# Nanobody design against an NlpC/P60 domain-containing protein

The target was an NlpC/P60 domain-containing protein from Hyphomicrobiales.

Target sequence: MMIEVSPAEASPGALVLFRMKPRAIAKHVGILTEPGAFLHAYERLGVIEEPLTQSWRRRIAFAFLFPQR

Starting nanobody (numbered sequentially along the chain): QVQLQESGGGLVQAGGSLRLSCAGSGRTSGLDLMAWFRQAPGKEREFVSSIDLKTGSPVYRDSVKGRFTIARDNAANAVYLQMNSLKPEDTAVYYCAAIDLREAAMYWGQGTQVTVSS

In silico complex, binder last:
Amino acid sequence: MMIEVSPAEASPGALVLFRMKPRAIAKHVGILTEPGAFLHAYERLGVIEEPLTQSWRRRIAFAFLFPQR
Amino acid sequence: QVQLQESGGGLVQAGGSLRLSCAGSGRTSGLDLMAWFRQAPGKEREFVSSIDLKTGSPVYRDSVKGRFTIARDNAANAVYLQMNSLKPEDTAVYYCAAIDLREAAMYWGQGTQVTVSS
Repeated sequence: MMIEVSPAEASPGALVLFRMKPRAIAKHVGILTEPGAFLHAYERLGVIEEPLTQSWRRRIAFAFLFPQR
Repeated sequence: QVQLQESGGGLVQAGGSLRLSCAGSGRTSGLDLMAWFRQAPGKEREFVSSIDLKTGSPVYRDSVKGRFTIARDNAANAVYLQMNSLKPEDTAVYYCAAIDLREAAMYWGQGTQVTVSS
């Protein structure tokens, strides 16, 4: 039961789609863990957590939240 | 398409231990990771731990490192969260999530209550 929100409204537990190049389809997936961190698949290394730098934040094209209870 | 069922929650005194389980069913072959989140009353949902289903590599929220251990059983399509040295601040409903990163799909269980009394 996901609700699409603006990238600015993404919070922990949100699924985000990054656009890695200006004209690319936004298909790189991340999961926010903390206000400044996210999980994603890093090429051949598997799933890792990285800081959600401003560079990464600018690449967020879509975000989805799961309703809190 | 993927169903998750948590179990193992309950009431425990501070300093005690619990083990949560999350069993997955359905089309589980495409999943990349499973994770635990928790939500206390009146608070935002927060990440607890995750495990890469292919490599077994875990991630932990800083506040649980050294106390909680996540483990996978890929044959059973399940993950476990061993919670030791529990504190009242760990009281929350714990939710299991499973993620297919390639399809941008995320599945959630219904949650299991953990209550840590002082």

All structures and binding effects here were computed, and only experiments could confirm them.

## Round 1: V59→T and I99→T

The starting nanobody was the first template. Its V59 (CDR2) rested against target L39 and E49, and its I99 (CDR3) against target I31. With threonine at both, predicted binding was reduced. No reliable complex emerged, perhaps because hydroxyl groups suited these largely nonpolar contacts poorly.

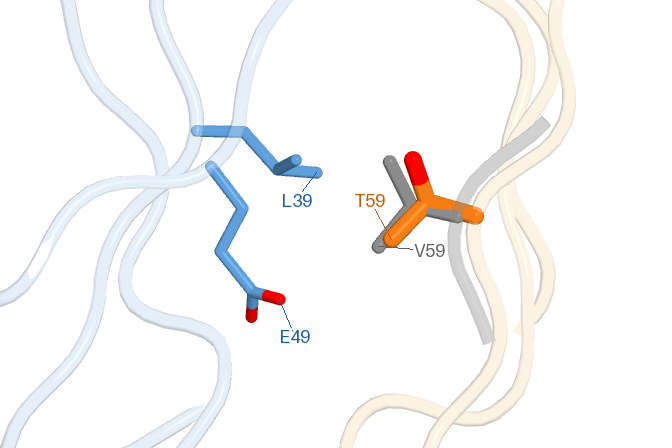
V59→T beside target L39 and E49, with the old side chain gray, the new one orange and target residues blue. The close-ups each come from a single predicted structure, whose polar contacts are dashed; the text follows the consensus of the predictions, so the two can differ.

## Round 2: L101→M and A104→S

In CDR3, L101 lay against target V29 and A41, while A104 grazed target L15, L17 and V29. The calculation disfavored the pair. Its placement on the target was uncertain, and neither mutation could be singled out.

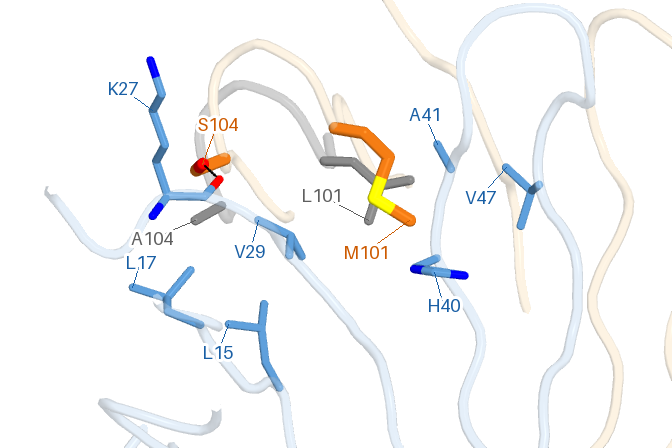
L101→M and A104→S near target L15, L17, V29 and A41.

## Round 3: A105→M

A105 in CDR3 only brushed target L15. Predicted binding was essentially unchanged, and the template stayed. Methionine made the same marginal contact, suggesting spare room here.

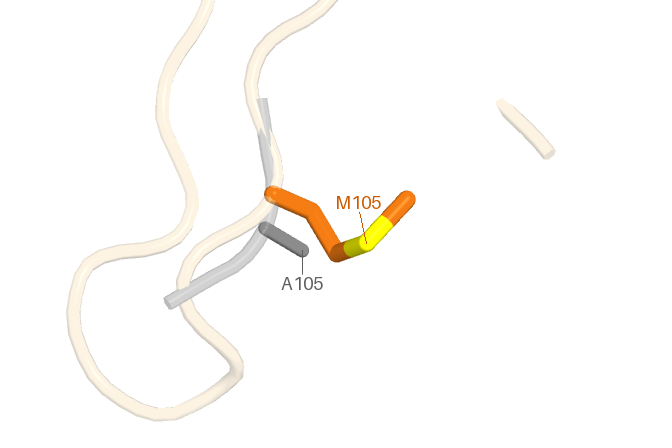
A105→M, with no target residue near enough to draw.

## Round 4: L33→A

L33 in CDR1 sat against target V47. The alanine variant was expected to be a far stronger binder and became the template. A33 still contacted V47, and framework R45 gained a hydrogen bond to the backbone of target F66. The smaller side chain may have let the nanobody settle more closely.

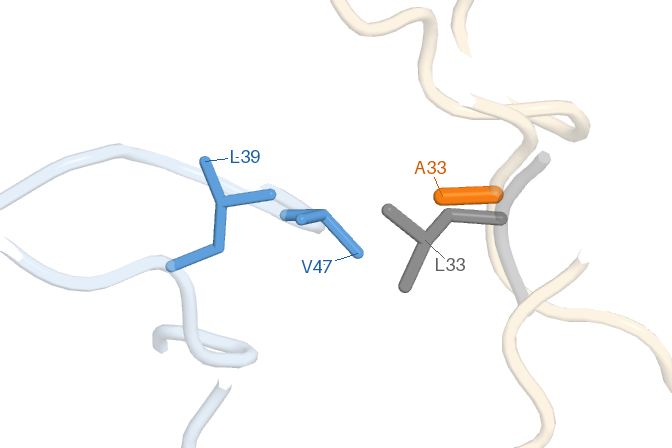
L33→A beside target L39 and V47.

## Round 5: I99→V and A104→G

Binder I99 contacted target I31, and A104 skimmed target M2, L15, L17 and V29. Shortening both greatly reduced predicted binding. The complex could not be modelled reliably, possibly through lost nonpolar contact or a more flexible CDR3.

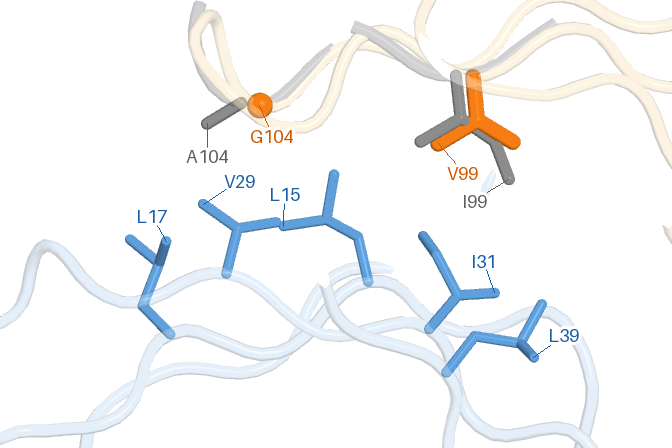
I99→V and A104→G near target L15, L17, V29 and I31.

## Round 6: S50→L

S50 in CDR2 lay just within reach of target L39. Leucine was strongly disfavored by the calculation. No dependable binding mode was found, suggesting too little space for the larger side chain.

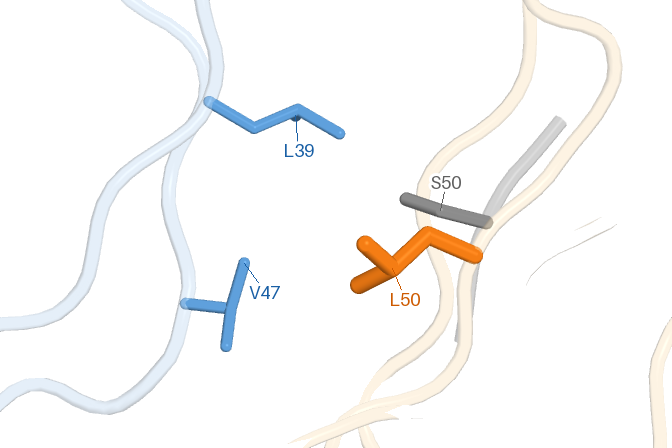
S50→L beside target L39 and V47.

## Round 7: D32→Y and L101→I

D32 in CDR1 grazed target V47, and binder L101 contacted target V29 and A41. This variant was expected to bind far more weakly. Its position was unresolved; either tyrosine's bulk or isoleucine's branching near the backbone might have interfered.

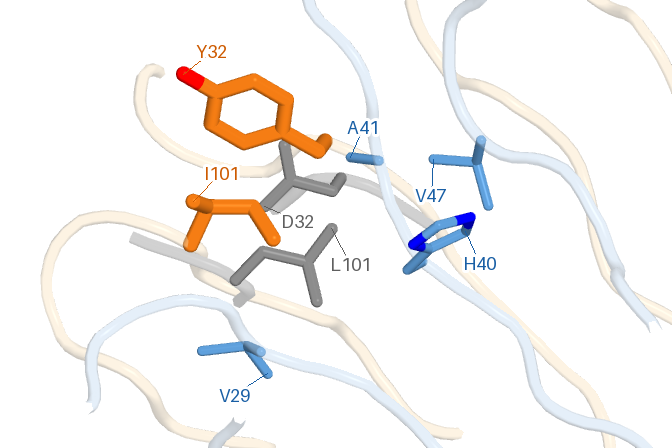
D32→Y and L101→I near target V29, H40, A41 and V47.

## Round 8: L101→Y

Binder L101, lying against target V29 and A41, was mutated alone. Predicted binding fell sharply. No trustworthy complex formed, suggesting that a rigid aromatic ring fitted poorly against these strands.

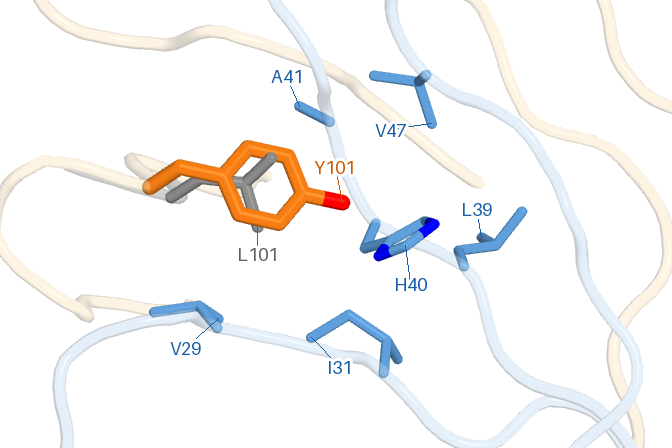
L101→Y among target V29, I31, H40, A41 and V47.

## Round 9: A33→R and L101→T

Binder A33 contacted target V47, and L101 covered target V29 and A41. The calculation heavily disfavored the pair. Docking was uncertain. Arginine may have crowded V47, or threonine may have been too short to replace leucine.

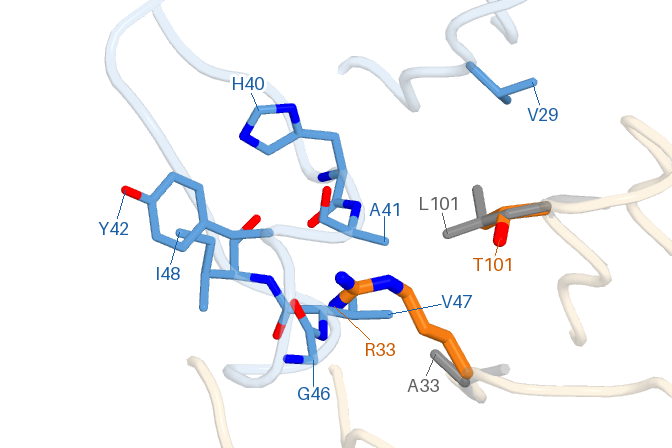
A33→R and L101→T near target V29, A41 and V47, with the variant laid onto the template's pose.

## Round 10: V59→L and L101→D

Binder V59 met target L39 and E49, while L101 met target V29 and A41. A much weaker binder was predicted, with no settled orientation. Placing a charge against nonpolar residues was a plausible cost, though the change at 59 could also have contributed.

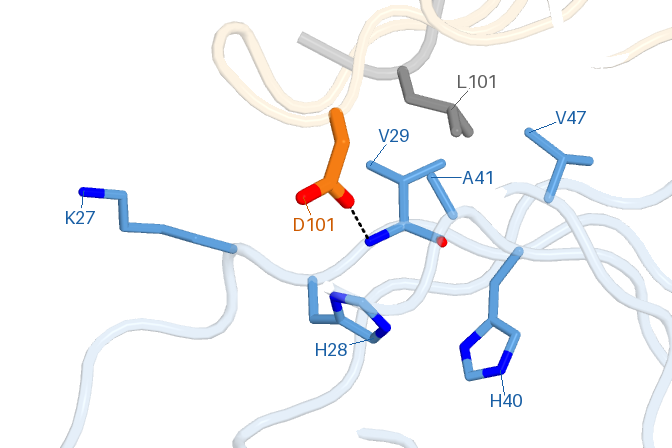
L101→D near target V29, H40, A41 and V47.

## Round 11: A33→L and K54→R

Binder A33 rested on target V47, whereas K54 in CDR2 had no consistent target contact. Predicted binding was greatly reduced, and the complex became uncertain. Restoring leucine reversed the gain of round 4, making it the likelier cause.

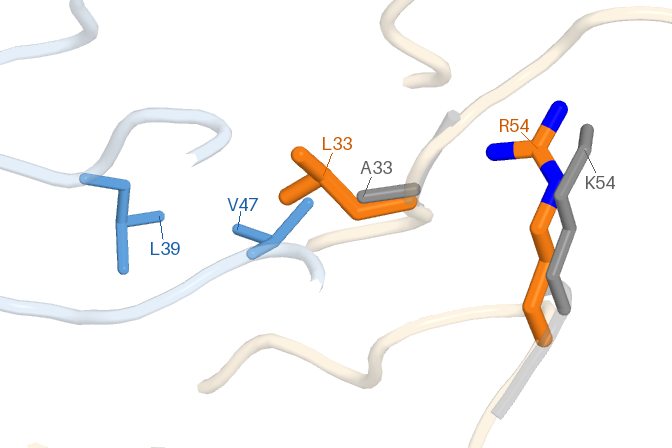
A33→L and K54→R, with target L39 and V47.

## Round 12: M106→Q

M106 in CDR3 nestled against target L15, I31 and F66. The glutamine variant was expected to be a far weaker binder. Q106 kept F66 and hydrogen-bonded to the backbone of target G13, but lost L15 and I31. Elsewhere, binder R45 gained a hydrogen bond to target Q68 and L101 reached target H40, while binder F47 lost target L39. The new hydrogen bonds apparently could not repay the lost hydrophobic packing.

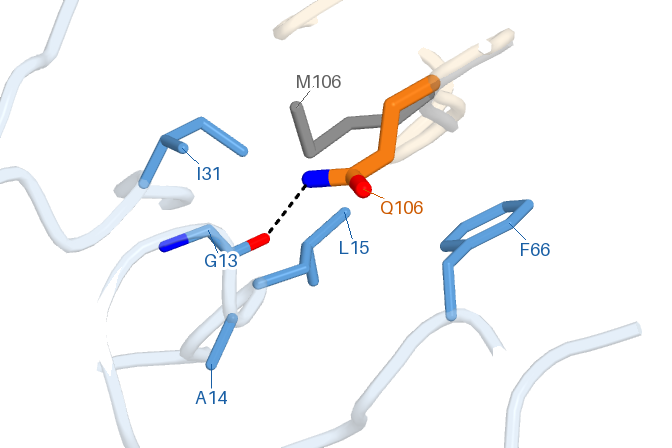
M106→Q among target G13, L15, I31 and F66.

## Round 13: L101→Q and A104→G

Binder L101 contacted target V29 and A41, and A104 brushed target M2, L15, L17 and V29. Predicted binding was reduced.

The nanobody shifted. Q101 contacted target H28, V29 and A41 and hydrogen-bonded to the backbones of the latter two, while G104 grazed target K27 and V29. Binder F37 moved from target G13 to I31, D32 reached target A41, and E44 hydrogen-bonded to target S11. Binder R45 and M106 both lost target F66, which may have outweighed these gains.

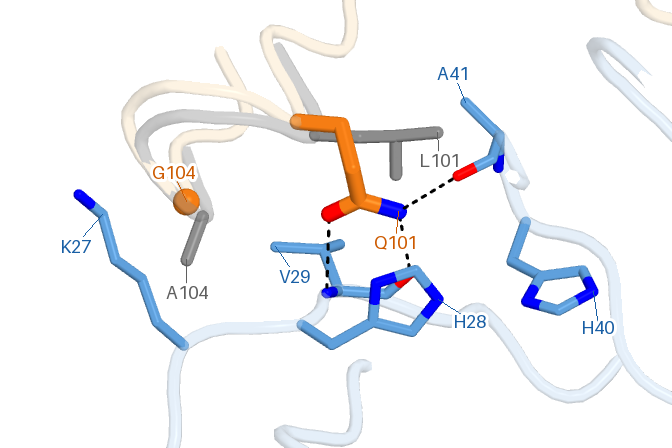
L101→Q and A104→G near target H28, V29 and A41, with the template laid onto the new pose.

## Round 14: A33→L and S50→W

Binder A33 contacted target V47, and S50 skimmed target L39. The calculation strongly disfavored enlarging both and gave no credible complex. Crowding seemed likely, since leucine had fared worse than the smaller residue at each position.

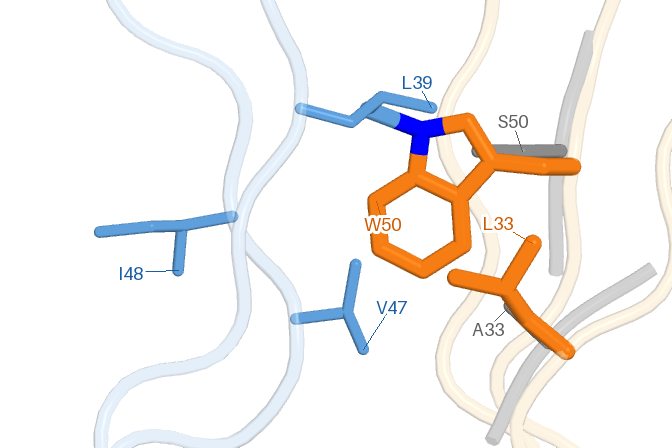
A33→L and S50→W near target L39, V47 and I48.

## Round 15: L101→M and A105→M

Binder L101 lay against target V29 and A41, and A105 grazed target L15. Predicted binding improved, and this variant became the template. M101 kept V29 and exchanged A41 for target H40 and V47, while M105 brushed target M2 and L15.

Flexible, nonpolar methionine may have spread better across the strands. Credit remained uncertain, however: on the starting template, A105→M alone had been neutral and L101→M with A104→S had been disfavored.

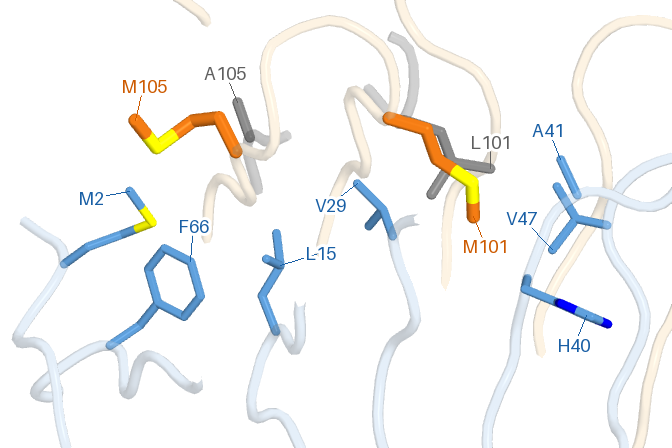
L101→M and A105→M near target M2, L15, V29, H40 and V47.

## Round 16: D32→Y and S57→E

Binder D32 lightly touched target V47, and S57 in CDR2 made no lasting contact. The variant was expected to bind much more weakly and could not be placed reliably. Both variants carrying Y32 had now fared badly, although tyrosine was never tested alone.

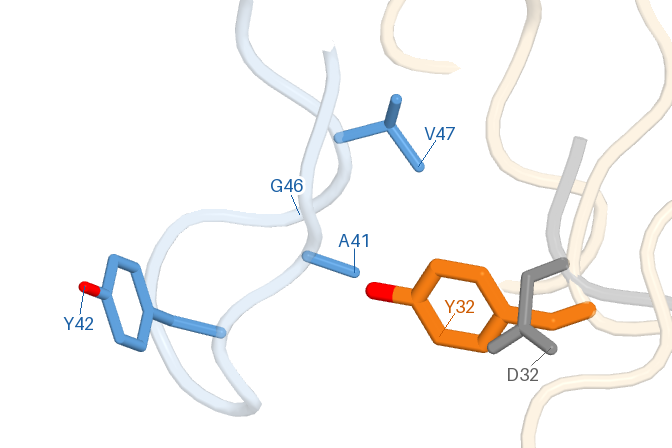
D32→Y near target A41, Y42, G46 and V47.

## Round 17: I99→S

Binder I99 pressed against target I31. Serine greatly reduced predicted binding and left the complex undefined. This single mutation suggested that 99 needed a substantial hydrophobic side chain, consistent with the earlier threonine and valine variants.

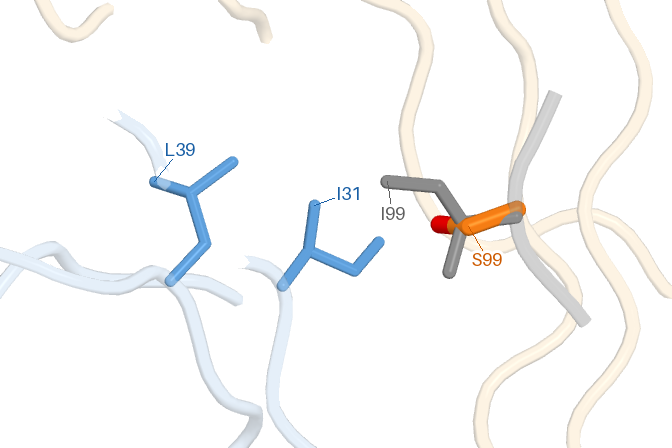
I99→S beside target I31 and L39.

## Round 18: K54→R and R102→G

Neither K54 in CDR2 nor R102 in CDR3 touched the target consistently. The calculation favored the pair, which became the template. R54 and G102 also made no persistent contact, so the contacts did not explain the gain.

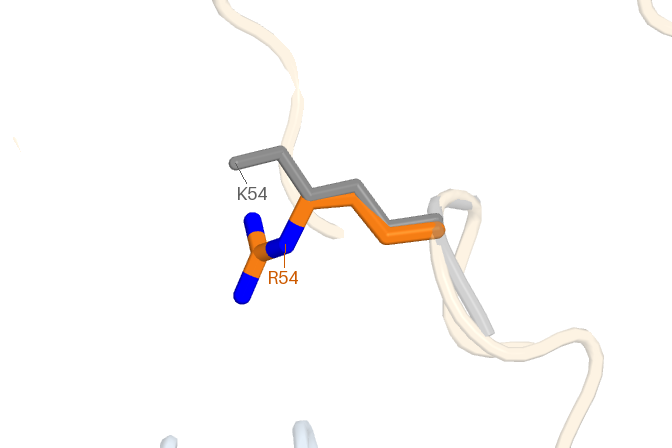
K54→R, with no target residue near enough to draw.

## Round 19: A33→R and D52→Y

Binder A33 contacted target V47. D52 in CDR2 lay against target G46 and V47 and hydrogen-bonded to the V47 backbone. Predicted binding dropped steeply, with no reliable complex. Both replacements added bulk beside V47, and tyrosine probably could not preserve the hydrogen bond.

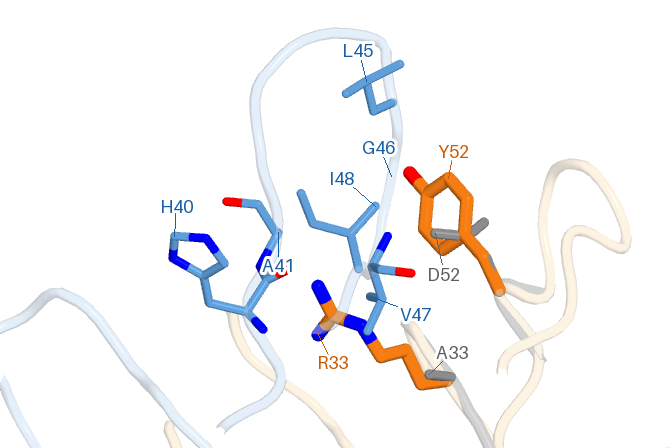
A33→R and D52→Y near target G46, V47 and I48, with the variant laid onto the template's pose.

## The final design

The best design came from round 18 and carried L33→A, K54→R, L101→M, R102→G and A105→M. It was expected to bind far more strongly than the start, and its interface was modelled with confidence.

Final sequence: QVQLQESGGGLVQAGGSLRLSCAGSGRTSGLDAMAWFRQAPGKEREFVSSIDLRTGSPVYRDSVKGRFTIARDNAANAVYLQMNSLKPEDTAVYYCAAIDMGEAMMYWGQGTQVTVSS

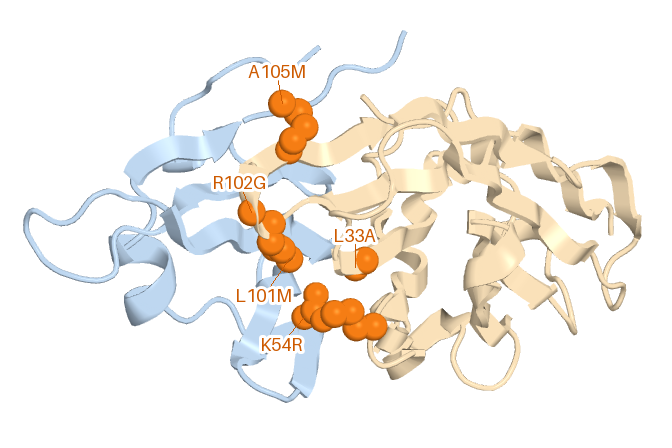
The final complex, with the target pale blue, the binder pale orange and side chains differing from the start as orange spheres.

## What this target wants

The predictions favored nonpolar CDR3 side chains against the target's strands: I99 on target I31, M101 across target V29, H40 and V47, and M106 against target L15, I31 and F66. Leucine also served at 101.

Around target V47 and L39, they favored small binder residues, A33 and S50. The best design also retained D52, hydrogen-bonded to the V47 backbone, and V59 against target L39 and E49, though neither was mutated alone.

The framework supplied the rest of the modelled interface and was never varied. Binder F47 covered target T33 and L39, F37 met target G13, and W108 met target G13 and F66. Binder R45 hydrogen-bonded to the F66 backbone and, with Y95, contacted target Q68, while E44 lay against target P12.

The calculations argued against bulk at binder 33 or 50, tyrosine at 101, and polar replacements at 99 or 106. Evidence against Y32, Y52, polar residues at 101 and changes to A104 came only from paired mutations. Extra hydrogen bonds were not favored where they came at the expense of hydrophobic packing.